Designing a minibinder against a Halobellus LUD domain-containing protein

Our target was a LUD domain-containing protein from Halobellus. The site was an exposed strand edge, flanked by a helix on one side and loops on the other. All the structures and binding outcomes here came from computation, not measurement.

The target sequence was: MKTDSVDDFASSLSEAGGEYTRTTAREFETALSAAVELPAVGAPLGLDSVSLGGTDVQLPPTPRLLLEAETGVTRVHGGVIEHGSFVIRSDETGTEPVSLYPPKHVGVLRASDLHDDFDATASWLDGEFQSGRDSAVVATGASATADMGKIVDGVHGPQTVHAIILTDR

The starting binder, 87 residues long, was: RRFSDDDVDLEVKEDDDGVYYVLRPSGKPRLRERLVSLEADRSRFNILRLRFRSREGREITIIFADNGDRLPRIVLEMVAALLRLLD

Computed backbone of the complex, before any changes:
């Protein structure tokens, strides 16, 4: 088990203003229900052991659902321990806009997807880019009240960020 | 405001029109050709789009989402890591 890595990631995420829940695949739906605020929209997680089917999270994401949702639920493909960052690969299922548009983002990641730092992350992304999609999101923490100042115009990224960490994966 | 790493410098500038970012590779000359652009998306989110060229010559996009005062350091460190990888 990678308890030390999960603890370090969670600490970094919290320092960046994010929230987290440690859970198992068996208890995932309970953790998800506690973390989401409805209405919720999602993109497929691409995981064998957990899914959004049968939950209150609506799929597929449509423009209307994205505008109306309080929570967007996505897979997070990598976590960066040093900074508490989410790394999210873009895909054709709407993962990118679901992660960015709603005021709350709930990201589902496996403990095995944690990377120590950006050097380890870059090495991993290089392999991902060689095999397919050429875009990724690096999202770090939640907006602070200072982000609502003069230098930030338009629609912000999520105000609240929550990691659901599958410790048994 | 200026942030530096071995291979890259990032300057955060502010003028009457807003805040913008200037990213300059400061390391080996061949790595400078990999960094295509860093652009703010002023119409939607406070989002920065980094475009760089992979080993295979393909254009890769990294989107950095606004997360308060960490954004310049996150950008600098991720860009520096990508440039070190390509060295």
């Amino acid at each position: 088990m990678k308890t030390d890595s999960v603890d370090d990631f969670a600490s970094s995420l919290s320092e960046a203003g994010g929230e987290y829940t440690r859970t198992t695949a068996r208890e995932f739906e309970t953790a998800l229900s506690a973390a989401v605020e409805l209405p919720a929209v999602g993109a497929p997680l691409g995981l064998d052991s957990v899914s959004l089917g049968g939950t209150d999270v609506q799929l597929p994401p449509t423009p209307r659902l994205l505008l109306e949702a309080e929570t967007g639920v996505t897979r997070v493909h990598g976590g960066v321990i040093e900074h508490g960052s989410f790394v999210i690969r873009s895909d054709e299922t709407g993962t990118e806009p679901v992660s960015l548009y709603p005021p709350k983002h709930v990201g589902v990641l496996r403990a095995s997807d944690l990377h120590d730092d950006f050097d380890a992350t870059a090495s991993w992304l290089d392999g991902e880019f060689q095999s397919g999609r050429d875009s990724a999101v690096v999202a770090t923490g939640a907006s602070a009240t200072a982000d609502m100042g003069k230098i930030v115009d338009g629609v912000h990224g999520p105000q609240t960020v929550h990691a659901i960490i599958l410790t048994d994966r | 405001r200026r942030f530096s790493d071995d291979d890259v410098d990032l300057e955060v500038k502010e003028d009457d029109d807003g805040v913008y970012y200037v990213l300059r590779p400061s390391g080996k000359p061949r790595l400078r050709e990999r960094l295509v652009s860093l652009e703010a998306d002023r119409s939607r989110f406070n989002i920065l789009r980094l475009r760089f060229r992979s080993r295979e010559g393909r254009e890769i996009t990294i989107i950095f989402a606004d997360n308060g005062d960490r954004l310049p350091r996150i950008v600098l460190e991720m860009v520096a890591a990508l440039l070190r990888l390509l060295d």

Binder residues 61, 63 and 65 paired with the target strand through backbone hydrogen bonds, while a binder helix lay against the target helix. Each step was made on the best design so far, the working design. Throughout, mutated positions are the binder's, and the residues they touch are the target's.

Step one combined Arg44Leu, Arg58Tyr, Met78Pro and Leu85Met. Arg44 had grazed Tyr101 and Val155, Arg58 hydrogen-bonded to the Phe129 backbone, and Met78 and Leu85 rested on the target helix around Ala122. Predicted affinity fell sharply. No reliable pose emerged, though proline plausibly disrupted the binder helix.

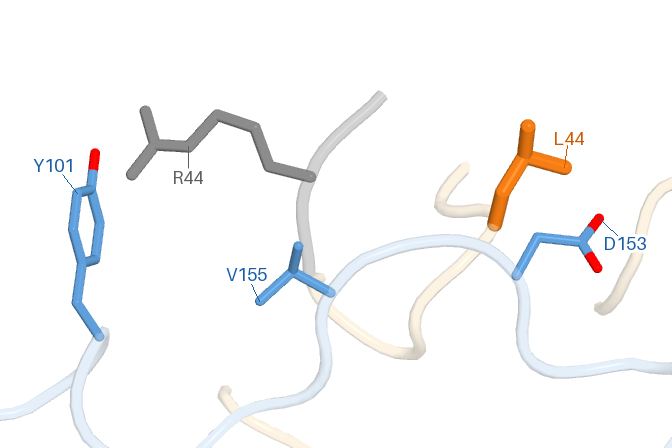
Arg44Leu is overlaid on the earlier pose, with the old side chain gray, the new one orange, and target Tyr101, Asp153 and Val155 blue. Dashes in these pictures mark polar contacts in a single prediction; a bond that most other predictions lack is treated as absent in the text.

Step two tried Asn46Gln, Arg55Pro and Ala81Met. Asn46 had touched Val152, Arg55 formed a salt bridge with Asp126, and Ala81 sat against Phe118 and Asp119. The variant was predicted to perform far worse than the working design. Positions 46 and 55 lost their contacts, and the pose shifted. Met81 kept alanine's neighbors, but its bulk may have displaced the helix.

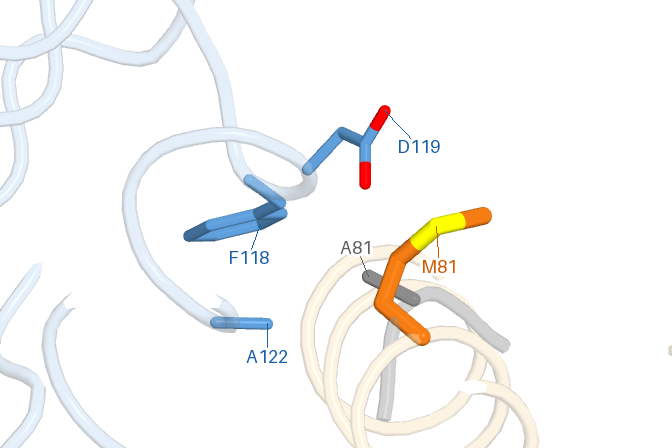
Ala81Met is shown with target Phe118, Asp119 and Ala122.

Step three brought Ser43Phe, Ile60Val and Asn67Asp. Ser43 had no lasting partner, Ile60 lay against Phe129 and Asp134, and loop residue Asn67 brushed the stretch around Gly141. The modelled binder became stickier, making this the working design. Phe43 grazed Val155, Val60 kept both partners, and Asp67 met Ser143. Binder Arg58 also gained a hydrogen bond to the Arg133 backbone, so several small adjustments may have added up.

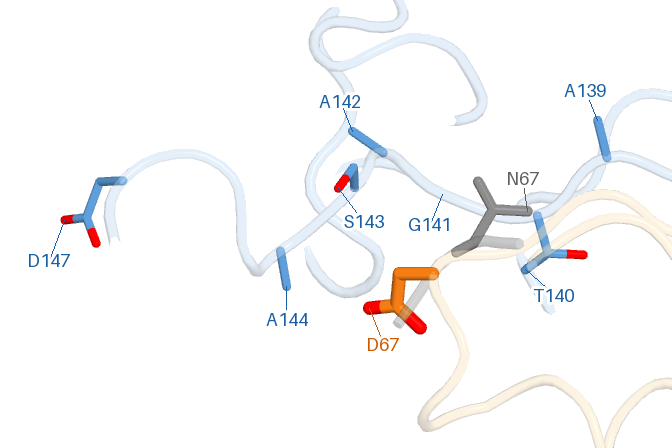
Asn67Asp is shown with target Ala139 through Ala144, and Asp147.

Step four made Ile47Phe, Arg58Ile and Thr61Asp, all in strands. Ile47 had skimmed Leu100, Arg58 bonded to the Phe129 and Arg133 backbones and bridged to Asp134, and Thr61 paired with Asp134 and Ala136. Computed affinity decreased. Phe47 gained contacts around His156 and Asp61 kept the pairing, but Ile58 merely leaned on Gln130. Losing arginine's polar bonds probably outweighed the new packing.

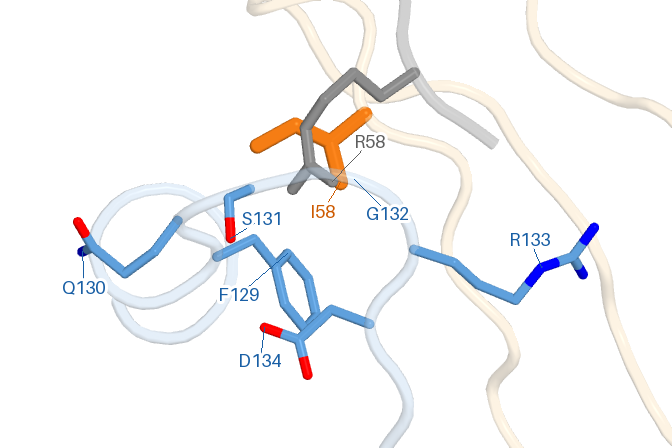
Arg58Ile is shown with target Phe129 through Asp134.

Step five combined Phe43His, Leu82Gln, Arg84Gln and Leu85Met. Phe43 had grazed Val155, both leucines touched Ala122, and Arg84 formed a salt bridge with Asp119. This variant was predicted to do worse. His43 brushed Val152, Met85 kept leucine's contacts, and Gln82 hydrogen-bonded to the Ala122 backbone. Gln84, however, gave up the salt bridge, a likely cost beside this acidic helix.

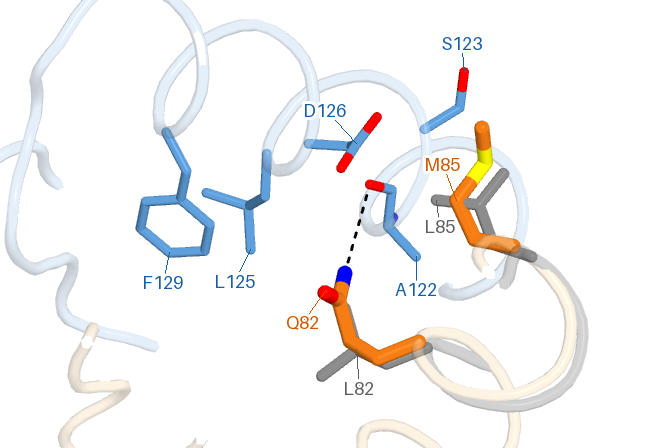
Leu85Met and Leu82Gln are shown with target Ala122, Ser123 and Asp126.

Step six tried Phe64Leu, Asp67Val and Arg70Ile. Phe64 had touched Val138, Asp67 met Ser143, and Arg70 lay on Ala16 while bonding to the Glu15 backbone. The modelled binder became much less sticky. Leu64 kept its partner and Val67 paired with the Thr140 backbone, but Ile70 only grazed Thr140. The binder helix may have lost a tether.

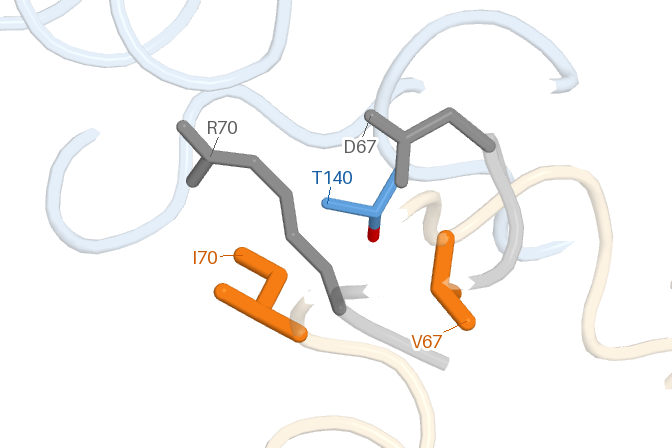
Asp67Val and Arg70Ile are shown near target Thr140, with the old binder overlaid on the new pose.

Step seven brought Phe45Ile, Val60Tyr, Met78Lys and Ala81Gly. Phe45 had touched His156, Val60 lay against Phe129 and Asp134, and Met78 and Ala81 shared Phe118. Predicted affinity dropped steeply, and no dependable pose remained. Lysine may have put charge into a hydrophobic patch, and glycine tends to loosen helices.

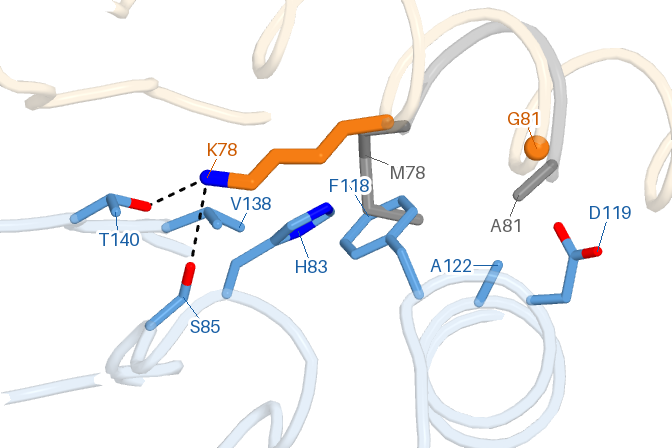
Met78Lys and Ala81Gly are shown with target Phe118, Asp119, Ala122 and Val138.

Step eight made Arg55Phe, Glu56Arg, Ala81Lys and Leu82Ile. Arg55 had bridged to Asp126, Glu56 touched Gln130, and Ala81 and Leu82 faced the target helix. Predicted performance was far worse. Lys81 formed a salt bridge with Asp119 and Ile82 reached Leu125, but Phe55 and binder Leu85 both let go of Asp126. The new bridge apparently could not offset the losses.

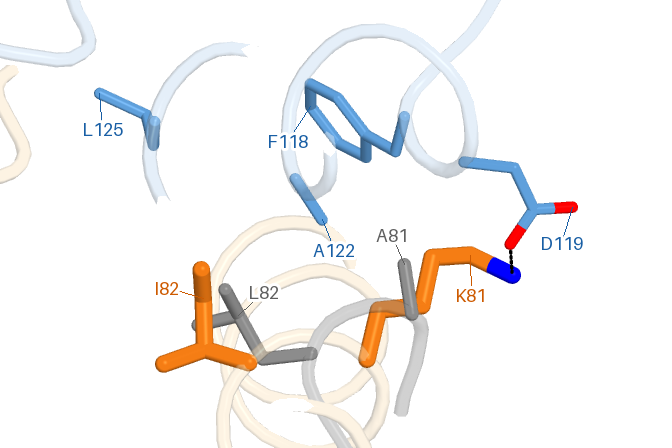
Ala81Lys and Leu82Ile are shown with target Phe118, Asp119, Ala122 and Leu125.

Step nine combined Arg49Lys, Ile62Leu and Arg84Ala. The arginines had bridged to Glu96 and Asp119 respectively, and Ile62 rested on Phe129. The modelled binder was far less sticky. Leu62 added a contact with Ala136, but both salt bridges vanished, which likely mattered more. Lysine kept the charge, yet perhaps lacked arginine's reach.

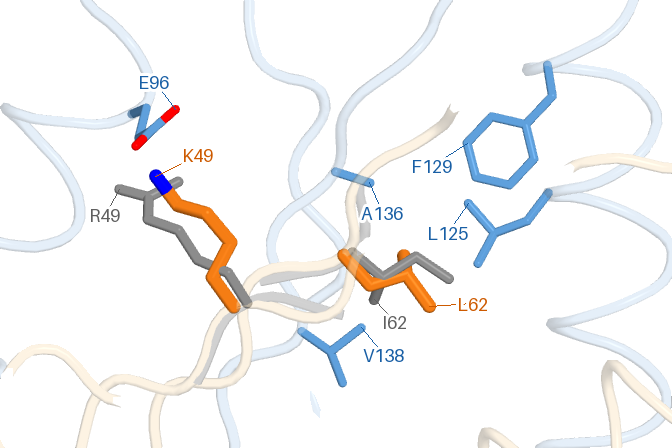
Ile62Leu and Arg49Lys are shown with target Glu96, Phe129 and Ala136.

Step ten tried Arg44Gln, Ala65Phe and Asp66Ala. Arg44 had lain against Tyr101 and Val155, Ala65 touched Ala139 while pairing with Val138 and Thr140, and Asp66 touched Thr140. Predicted affinity increased, and this became the working design. Gln44 met His156, and Ala66 made only glancing contacts. Phe65 kept the pairing and extended its ring to Ala142, Ser143, Gly157 and Pro158. Filling that space plausibly helped, although none of these mutations was tested alone.

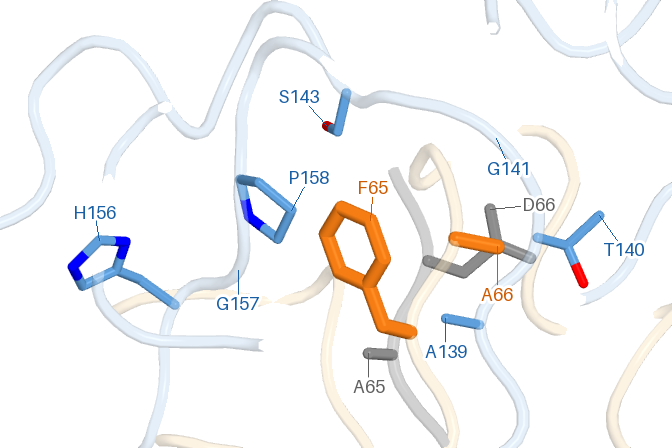
Ala65Phe and Asp66Ala are shown with target Ala139, Thr140, Ser143, Gly157 and Pro158.

Step eleven brought Ile63Thr, Met78Leu, Leu85Ala and Leu86Phe. Ile63 had touched Glu96 and Val137, Met78 and Leu85 lined the target helix, and Leu86 just reached Asp126. The variant was predicted to perform better and was carried forward. Thr63 kept the strand pairing, Leu78 sat against Phe118 and Val138, Ala85 retained only Ala122, and Phe86 lay on Asp126 and Phe129. Redistributing hydrophobic bulk may have improved the fit of the helix.

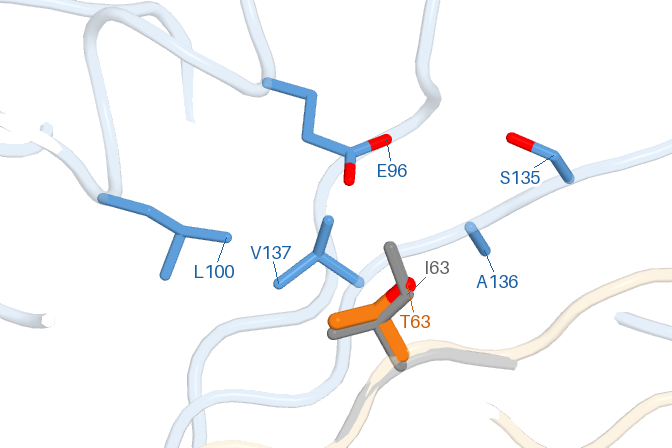
Ile63Thr is shown with target Glu96, Leu100, Ala136 and Val137.

Step twelve made Val36Lys, Ala40Pro and Ile62Val. Val36 and Ala40 had occupied a strand with no stable target contact, while Ile62 touched Phe129. The modelled binder became much less sticky. Val62 still met Phe129, and binder Gln44 lost His156. The contacts explained little, but proline may have distorted the binder's own sheet.

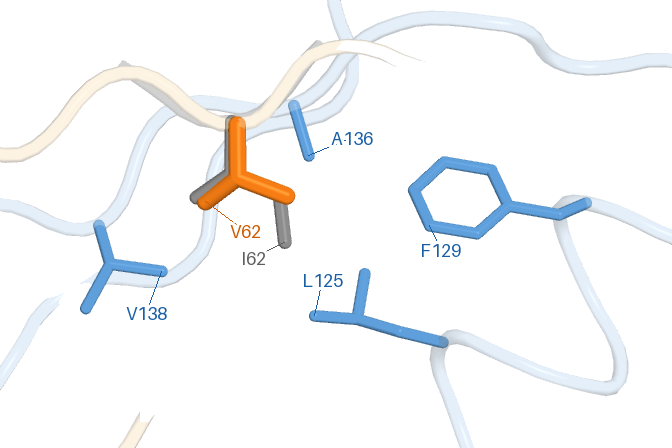
Ile62Val is shown with target Leu125, Phe129, Ala136 and Val138.

Step thirteen combined Leu31His and Glu56Asn with Ile62Val. Leu31 had no regular target partner, Glu56 grazed Gln130, and Ile62 rested on Phe129. Computed affinity decreased. His31 stayed clear of the target, Asn56 brushed Phe129 and Gln130, and Val62 kept its partner. These contacts gave no clear explanation, though the smaller valine may have packed less snugly.

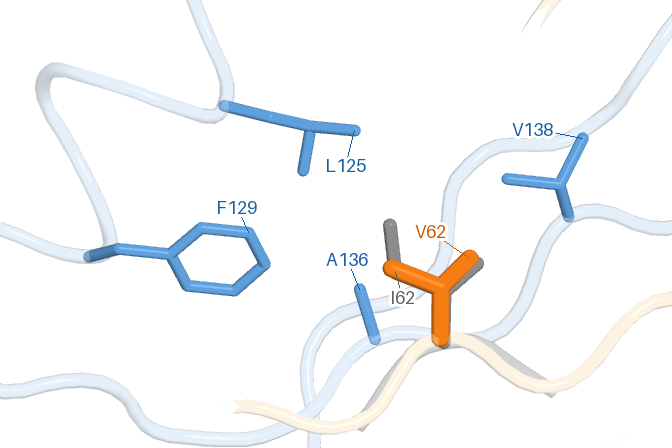
Ile62Val is shown among target Leu125, Phe129, Ala136 and Val138.

Step fourteen tried Glu56Lys, Arg58Met and Arg70Leu. Glu56 had grazed Gln130, Arg58 bonded to the Phe129 and Arg133 backbones, and Arg70 lay on Ala16. Predicted performance fell far below the working design's. Lys56 gained a hydrogen bond to the Gln130 backbone, Leu70 moved to Thr140, and Met58 only rested on Gly132. Methionine's side chain cannot donate arginine's hydrogen bonds, which probably contributed.

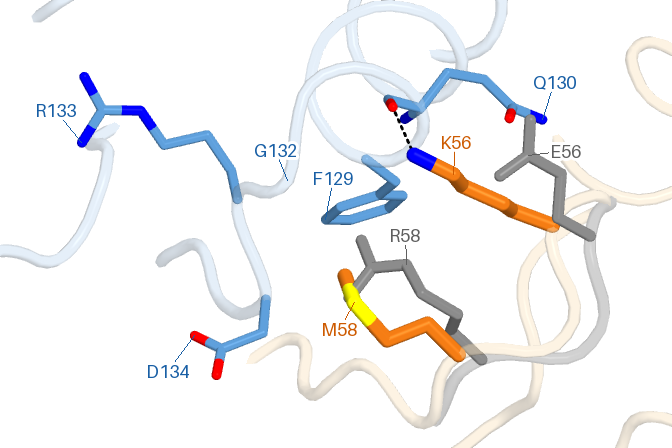
Arg58Met and Glu56Lys are shown with target Phe129, Gln130, Gly132 and Arg133.

Step fifteen brought Asp41Thr, Glu56Asp and Ala81Phe. Loop residues Asp41 and Glu56 had brushed Val155 and Gln130 respectively, and Ala81 sat against Phe118 and Asp119. The modelled binder was far less sticky. Both loop contacts faded, and although Phe81 kept alanine's partners, binder Arg84 lost its bridge to Asp119. The ring may have crowded the two helices.

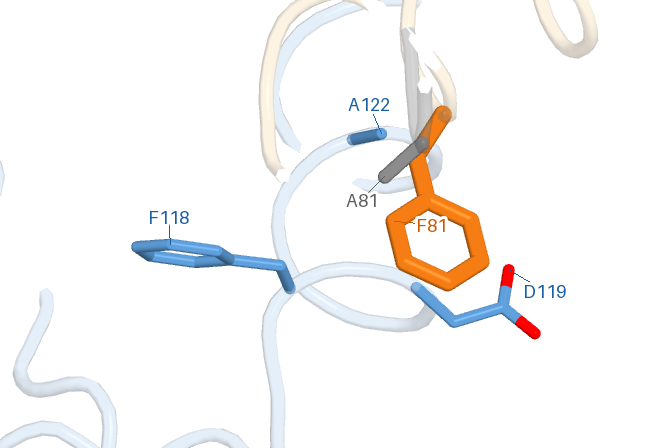
Ala81Phe is shown with target Phe118, Asp119 and Ala122.

The best design was therefore the one from step eleven, predicted to bind far better than the start. It carried Ser43Phe, Arg44Gln, Ile60Val, Ile63Thr, Ala65Phe, Asp66Ala, Asn67Asp, Met78Leu, Leu85Ala and Leu86Phe.

Its sequence was: RRFSDDDVDLEVKEDDDGVYYVLRPSGKPRLRERLVSLEADRFQFNILRLRFRSREGREVTITFFADGDRLPRIVLELVAALLRAFD

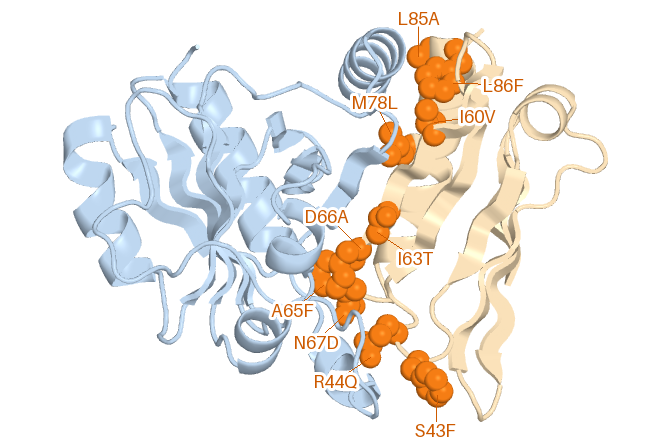
The final complex is shown with the target pale blue, the binder pale orange, and side chains that differ from the start as orange spheres.

So what did this target want? Because mutations always came in groups, each preference is an inference. The predictions favored a binder strand paired with the target through positions 61, 63 and 65, with valine at 60 and isoleucine at 62 against target Phe129, and an aromatic ring at 65 reaching toward target Pro158. On the binder helix, they favored leucine at 78, alanine at 81 and 85, and phenylalanine at 86.

Around that core, they favored binder arginines: 49, 55 and 84 for target Glu96, Asp126 and Asp119, 58 for the target backbone at Phe129 and Arg133, and 70 beside target Ala16. They disfavored variants that traded these arginines away, put proline into the binder's helix or sheet, placed a charge at 78, or replaced the alanine at 81, even when new contacts appeared in return.